Side-chain swaps in a minibinder against a nuclear transport factor 2 family protein

The binder covers a surface formed mainly by β-strands on its target, a nuclear transport factor 2 family protein from Actinomadura. Aliphatic and aromatic side chains make up much of this surface, with charged residues and proline-containing loops alongside. The binder is a helical protein of 80 residues. All structures and binding effects described here are model predictions, and experiments might show something different.

Target sequence: MTTANKNLVQQALGELIGTGDVDAFGAFLRDDFVHHRPDATTSTKEEWLANVRAALVPLAGMQVEIEHVLADGDHVVMYSRRRLPDGGPEVAIVDILRVDGGLIAEAWEIIEPVARATANLSWWEPGEN

Starting binder sequence: SNEEERRMILEIIRNLLRASQEAYEEIERIYDSFMDRVASPEGGDISEEEIEAFEARMEAELEFLYAQIQFIERLLEELQ

Backbone model:
Amino acid sequence: MTTANKNLVQQALGELIGTGDVDAFGAFLRDDFVHHRPDATTSTKEEWLANVRAALVPLAGMQVEIEHVLADGDHVVMYSRRRLPDGGPEVAIVDILRVDGGLIAEAWEIIEPVARATANLSWWEPGEN
Amino acid sequence: SNEEERRMILEIIRNLLRASQEAYEEIERIYDSFMDRVASPEGGDISEEEIEAFEARMEAELEFLYAQIQFIERLLEELQ
């Protein structure tokens, strides 16, 4: 069960990370899939896939290093480090994914604040991103 | 093993909690430093629009970290 769940998650992410094929990635999600952001907001499957598709443009060339793929019961936990092209701080992200019926049913995202708690956060650039 | 992986999951999540708490405190220090500058003689070149944008950004960062801290604490309670 846990080995199959890890394989499912790795296959799904392989489609997205390796090819950028959002439709292929979406086939691994249940129709009633829900994504939870760290600010407690949620997205339906359609909303989440639209967000993923939109994010591929500004994140073009992002490097992803998967540090851990772990499982406990129906949940898979993936810890990855992500780097944007041309600089900026490395971002660590933990994704928790619940598998049900051989598909990903629910996901939670936690963003390690290394990138958000930068000592270089420029207060002299208010209103900037 | 399941038990080893469970222990690793808990450690990762606890480290994220600690990092989020530390980041919250760091943002508070950055906010305080900016407001000290606004109050200083050199702060006269910082416009009201810049001050408002900085405050909005800092408040958004603190709100995000606070929400994530609560989110992680709930996850840890459920995982033991």

The starting binder meets the target through helices 1 and 3. On helix 1, Glu5 and Arg6 form salt bridges with target Lys6 and Asp72, respectively, while Met8, Ile9, Ile12 and Leu16 lie against the strands. On helix 3, Glu61 pairs with target Arg116, and binder Gln68, Phe71, Ile72 and Leu75 gather around target Ile110. Each mutant is made from, and compared with, the best design so far, called the incumbent.

(1) Due to Leu16Gln, the predicted interaction is reinforced. On helix 1, glutamine touches the same target residues as leucine: Val94, Ile110 and Glu112. Elsewhere, binder Leu65 gains contact with target Pro113, and binder Phe54 leaves target Trp123. A slender, flexible side chain with a polar tip may suit this boundary between hydrophobic and acidic residues, although no new hydrogen bond is seen. The mutant becomes the incumbent.

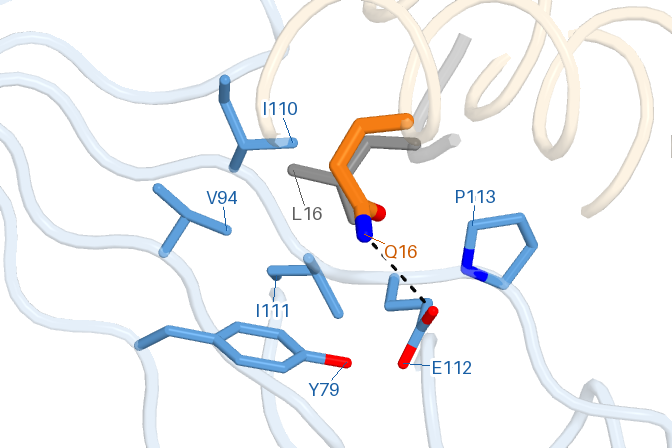
Leu16Gln, with the old side chain in gray, the new one in orange, and target residues including Val94, Ile110 and Glu112 in blue. The close-ups each come from a single predicted structure, whose polar contacts are dashed; a bond that most other predictions lack is treated as absent in the text.

(2) If Glu5Tyr/Ala67Gln is introduced, the computed verdict for binding is severe impairment. In the incumbent, Glu5 pairs with target Lys6 and rests on target Leu70, while Ala67 on helix 3 touches target Asp39. The mutant cannot be placed reliably on the target, so its contacts are unknown. Tyrosine lacks the charge for the salt bridge and glutamine needs more room than alanine, but the two effects are not separated. Neither swap is kept.

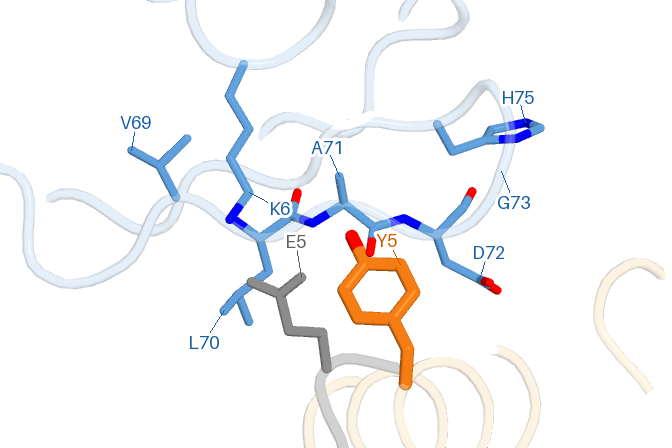
Glu5Tyr, overlaid on the earlier design's pose, with target Lys6, Leu70 and Ala71.

(3) Glu5Trp/Ile9Leu gives a much worse predicted binder. Both swaps lie on helix 1, where Ile9 normally sits against target Leu70, Ala71 and Val77, one turn from the Glu5 salt bridge. No dependable binding arrangement emerges. Tryptophan replaces the charge with a bulky ring, and leucine moves the branch point of a buried side chain; either or both may be responsible. The incumbent stands.

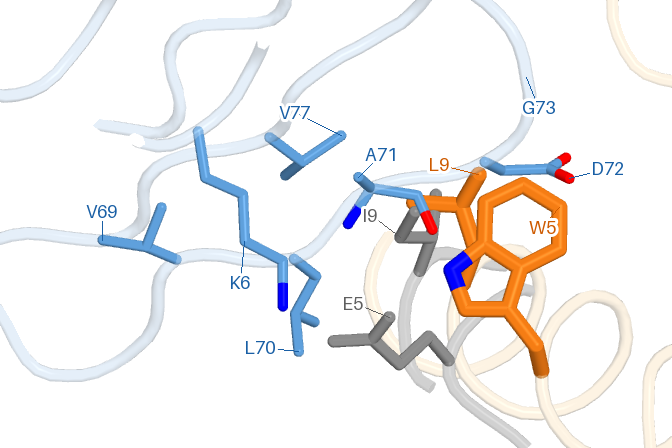
Glu5Trp/Ile9Leu, overlaid on the earlier design's pose, with target Lys6, Leu70, Ala71 and Val77.

(4) If the binder is given Arg6Trp/Phe64Trp, it is expected to bind the target far worse. Arg6 on helix 1 supplies the salt bridge to target Asp72, and Phe64 on helix 3 lies against target Pro38 and Ile111. The mutant's position on the target is uncertain. Loss of the charge pair and crowding by the larger ring at position 64 are both plausible causes, and both swaps are discarded.

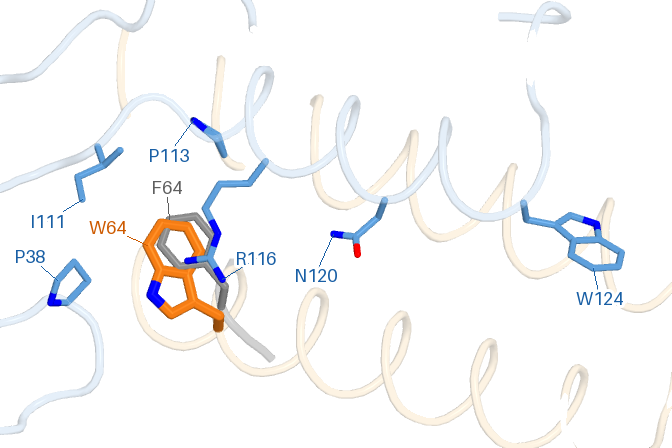
Phe64Trp with target Pro38, Ile111, Pro113 and Arg116.

(5) For the Glu5Arg/Phe71Asp mutant, modelled binding shows a large loss relative to the incumbent. Phe71 on helix 3 normally nestles among target His36, Pro38, Trp108 and Ile110. Aspartate would put a small, charged group in this largely nonpolar site, while arginine at position 5 would face target Lys6 with a like charge. Both explanations are inferences, because the mutant yields no trustworthy complex. It is set aside.

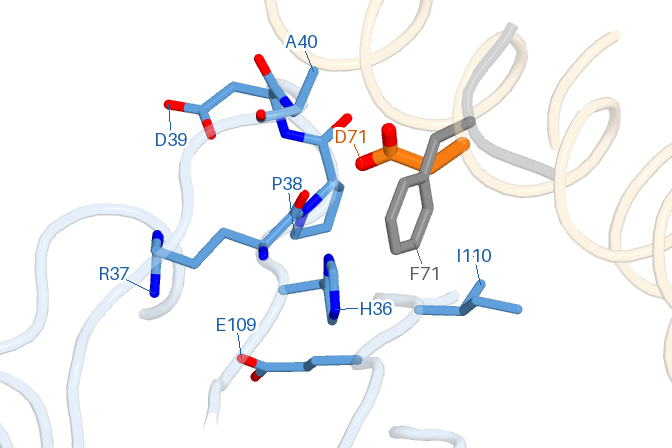
Phe71Asp, overlaid on the earlier design's pose, with target His36, Pro38 and Ile110.

(6) When Ala23Ile is introduced, the predicted complex is weaker. Either side chain at this helix 1 position touches only Pro113 of the target, so the added bulk finds no new partner. Meanwhile, binder Gln68 loses its contact with target Ile110. The branched side chain may fit less comfortably against the proline loop, though the contacts do not settle the cause. Ala23 stays.

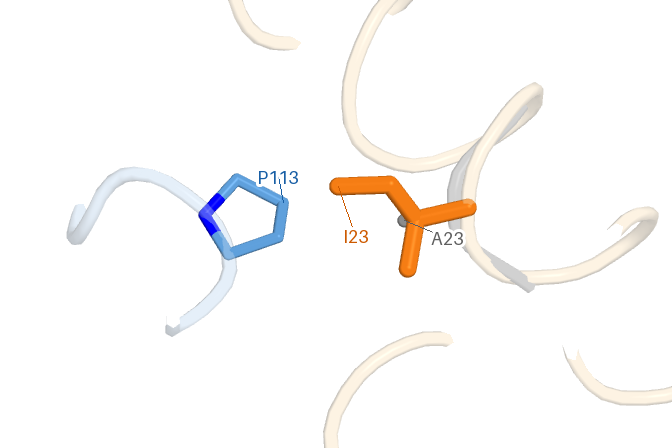
Ala23Ile beside target Pro113.

(7) Due to Ile12Phe, the modelled interaction is severely undermined. Ile12 projects from helix 1 onto target His68 and Val94, and with phenylalanine there the binder has no well-defined placement. Since this single swap preserves hydrophobic character, shape is the likely problem: the space between helix and strands may be too small for an aromatic ring. Ile12 is retained.

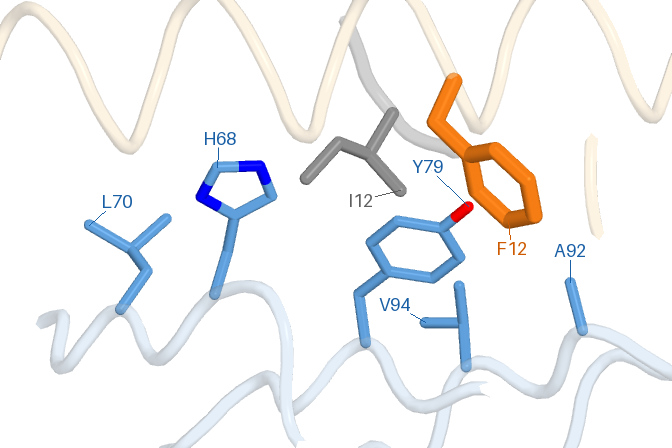
Ile12Phe with target His68, Tyr79 and Val94.

(8) If Gln16His is introduced, the predicted verdict for binding is strong impairment. Histidine keeps the contacts of glutamine with target Val94, Ile110 and Glu112 and adds target Tyr79, so the contacts alone do not explain the loss. Its rigid ring may place polar atoms less favorably than the flexible amide does. Touching more of the target need not improve a design, and Gln16 remains.

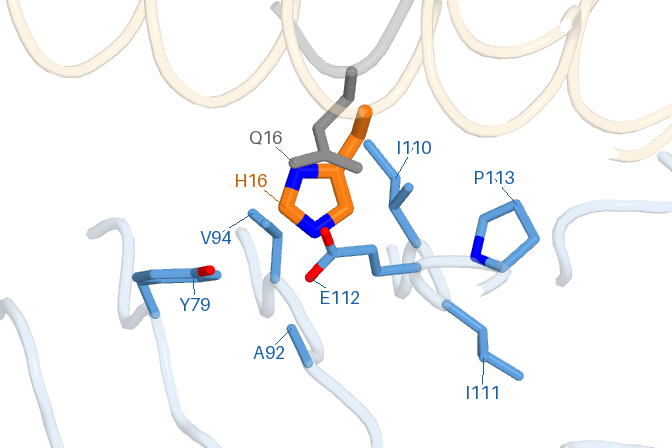
Gln16His with target Tyr79, Val94, Ile110 and Glu112.

(9) Arg6Lys/Arg57Asp gives a better predicted binder. Lysine at binder position 6 preserves the salt bridge to target Asp72, while position 57 on helix 3 has no persistent target contact before or after. Binder Leu79 gains contact with target His75; binder Ala67 leaves target Asp39, and binder Gln68 and Phe71 no longer rest on target Ile110. A small shift of helix 3 or the more negative overall charge could contribute, but the contacts offer no clear explanation. Both swaps pass together into the new incumbent.

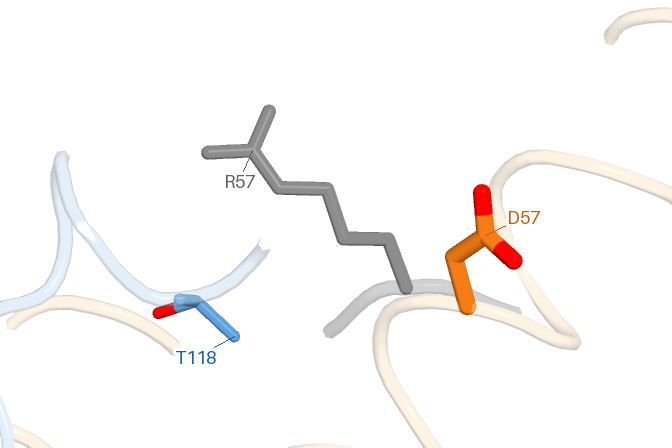
Arg57Asp with target Thr118.

(10) If the binder is given Asn2Pro/Ala67Ser/Glu78Lys/Leu79Phe, it is expected to bind the target better. Position 2 stays off the interface, and position 67 only grazes target Pro38 and Asp39 in either form. At the end of helix 3, Glu78 sits near the like-charged target Glu106, whereas Lys78 hydrogen-bonds to target His75 and lies against both it and target Trp108. Leu79 reaches only target His75, whereas Phe79 also covers target Asp72, Val77 and Ile96. On helix 1, Glu5 gains a hydrogen bond to the backbone of target Ala71, and Met8 reaches target His68. Relieved repulsion and fuller packing plausibly contribute, although no swap is tested alone. All four are carried forward.

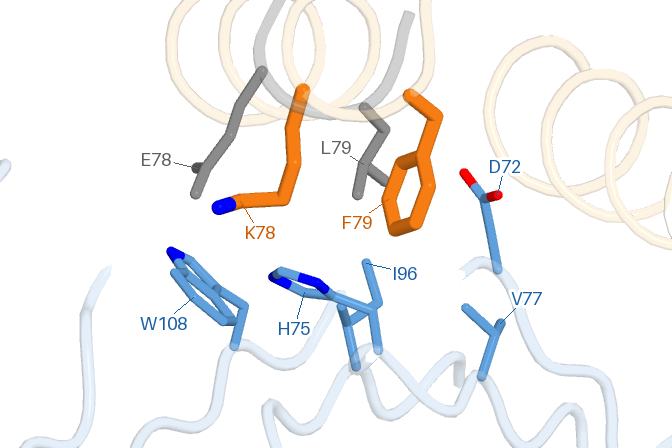
Glu78Lys/Leu79Phe with target Asp72, His75, Val77, Ile96 and Trp108.

(11) For the Ile12Trp/Leu75Arg mutant, computed binding falls far below that of the incumbent. Ile12 now contacts target His68, Tyr79 and Val94, and Leu75 on helix 3 covers target Ile96, Trp108 and Ile110. The mutant cannot be positioned with confidence. Tryptophan may crowd position 12, as proposed for phenylalanine, and arginine would bring a charge onto a hydrophobic patch. Neither is adopted.

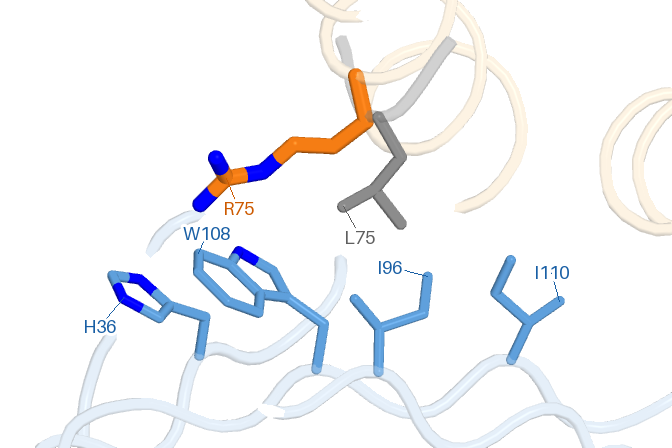
Leu75Arg, overlaid on the earlier design's pose, with target Ile96, Trp108 and Ile110.

(12) When Glu5Met/Ala23Asp/Glu61Lys/Lys78Thr is introduced, the modelled complex is much weaker. Its geometry is unreliable, leaving only the old contacts as a guide. Methionine cannot form the salt bridge to target Lys6, aspartate brings a charge to target Pro113, and lysine at position 61 would repel target Arg116. Threonine is probably too short to replace Lys78 against target His75 and Trp108. The loss cannot be assigned to one swap, and the incumbent is unchanged.

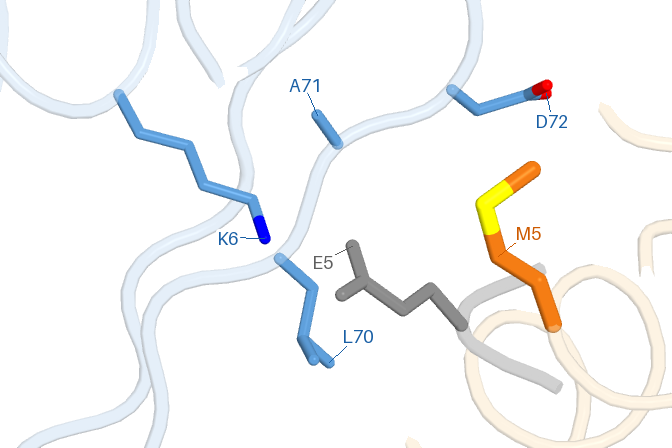
Glu5Met, overlaid on the earlier design's pose, with target Lys6, Leu70 and Ala71.

(13) With Arg74Gln, the predicted interaction is essentially undisturbed. Arg74 on helix 3 only brushes target Pro38, and glutamine makes no lasting contact. This peripheral position appears to contribute little with either side chain. The incumbent keeps Arg74.

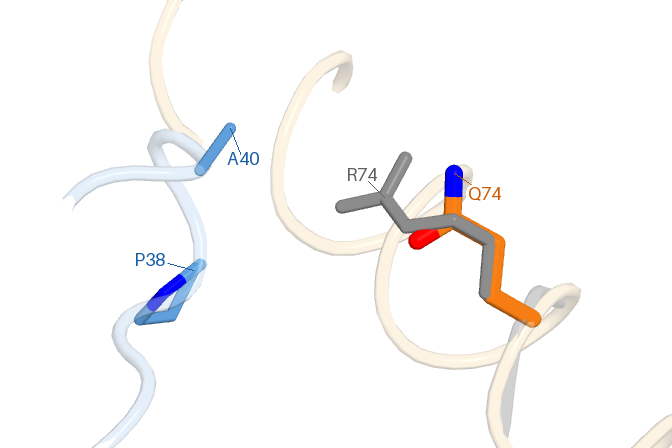
Arg74Gln with target Pro38 and Ala40.

(14) If Leu75Ile is introduced, the computed verdict for binding is no appreciable change. Isoleucine covers target Ile96, Trp108 and Ile110 just as leucine does, although binder Glu61 loses its packing against target Arg116. The patch seems to accept either branching pattern in an aliphatic side chain of this size. Leu75 stays.

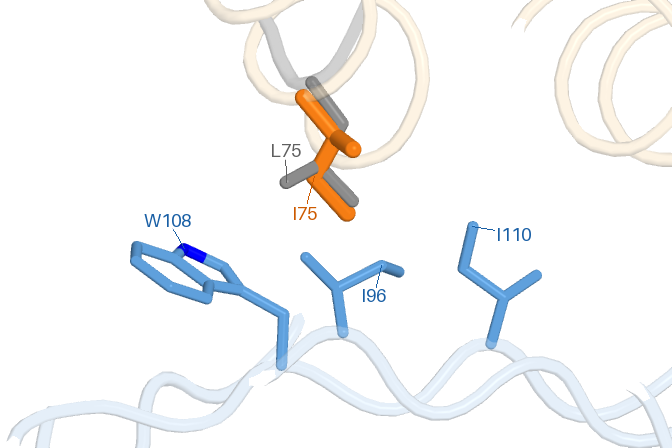
Leu75Ile with target Ile96, Trp108 and Ile110.

(15) Glu5Arg/Phe71Val gives a far worse predicted binder. In the incumbent, Phe71 spans target His36, Arg37, Pro38 and Trp108, a site that valine, although hydrophobic, is probably too small to fill. Arginine again reverses the charge facing target Lys6. No credible complex is obtained, and because both swaps of Phe71 come with Glu5Arg, the ring's own contribution is unresolved. The mutant is dropped.

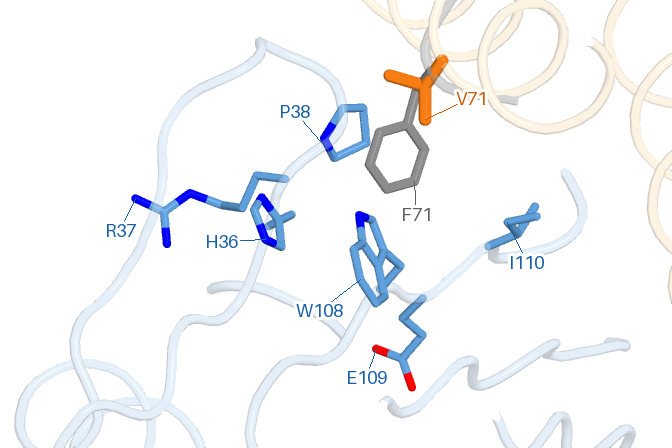
Phe71Val, overlaid on the earlier design's pose, with target His36, Arg37, Pro38 and Trp108.

(16) If the binder is given Glu5Ala, it is expected to bind the target much worse. Glu5 pairs with target Lys6, rests on target Leu70 and hydrogen-bonds to the backbone of target Ala71. Alanine can make neither polar interaction, and the mutant has no reliable placement. This swap isolates position 5 and adds no bulk, which suggests that losing the glutamate could also suffice to explain the earlier mutants with tyrosine, tryptophan, arginine or methionine here. Glu5 is retained.

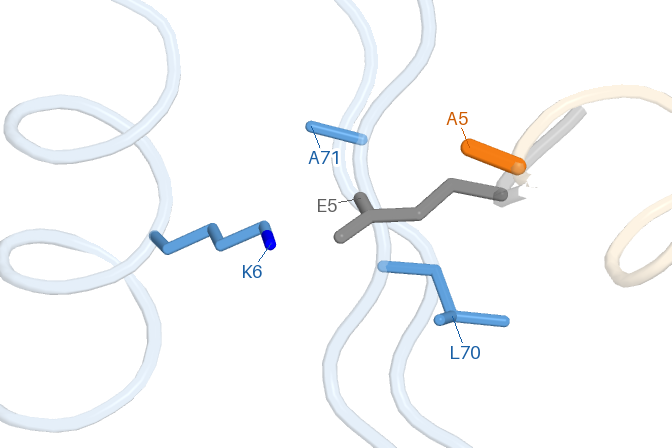
Glu5Ala, overlaid on the earlier design's pose, with target Lys6, Leu70 and Ala71.

The best design overall is mutant 10, which carries Asn2Pro/Arg6Lys/Leu16Gln/Arg57Asp/Ala67Ser/Glu78Lys/Leu79Phe. It is predicted to bind far better than the starting design, and its interface is modelled with confidence.

Final binder sequence: SPEEEKRMILEIIRNQLRASQEAYEEIERIYDSFMDRVASPEGGDISEEEIEAFEADMEAELEFLYSQIQFIERLLEKFQ

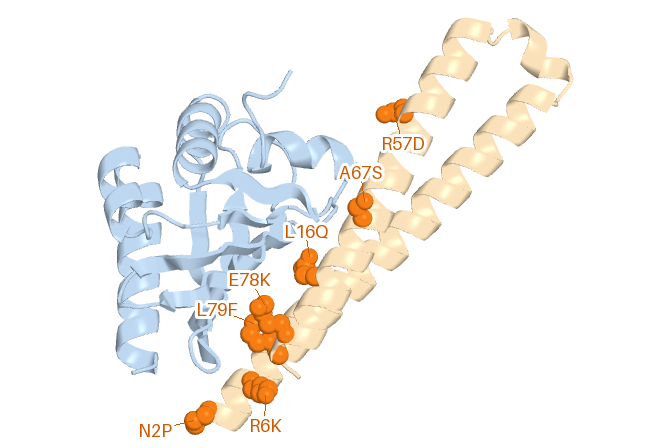
The whole final complex, with the target in pale blue, the binder in pale orange and the side chains that differ from the start as orange spheres.

On helix 1, the predictions favor glutamate at position 5, facing target Lys6 and the Ala71 backbone, and are consistent with a positive charge at position 6, facing target Asp72. Binder Met8, Ile9 and Ile12 supply hydrophobic cover for the strands. Glutamine is preferred to leucine or histidine at position 16, and alanine to isoleucine at position 23.

On helix 3, the favored design lays hydrophobic Phe71, Ile72, Leu75 and Phe79 across the target from Pro38, over Trp108 and Ile110, to Ile96 and Val77, with binder Leu65 against target Pro113. Its polar contacts run from Glu61 to target Arg116, from Gln68 to the backbone of target Ile111, and from Lys78 to target His75. Most of these preferences rest on modelled contacts or combined swaps; single swaps indicate that position 75 accepts isoleucine and position 74 accepts glutamine.

The predictions argue most directly against removing Glu5, placing a ring at position 12 or 16, and adding bulk at position 23. With less certainty, they also disfavor charges at positions 71 and 75 and the breaking of the salt bridges at positions 6 and 61.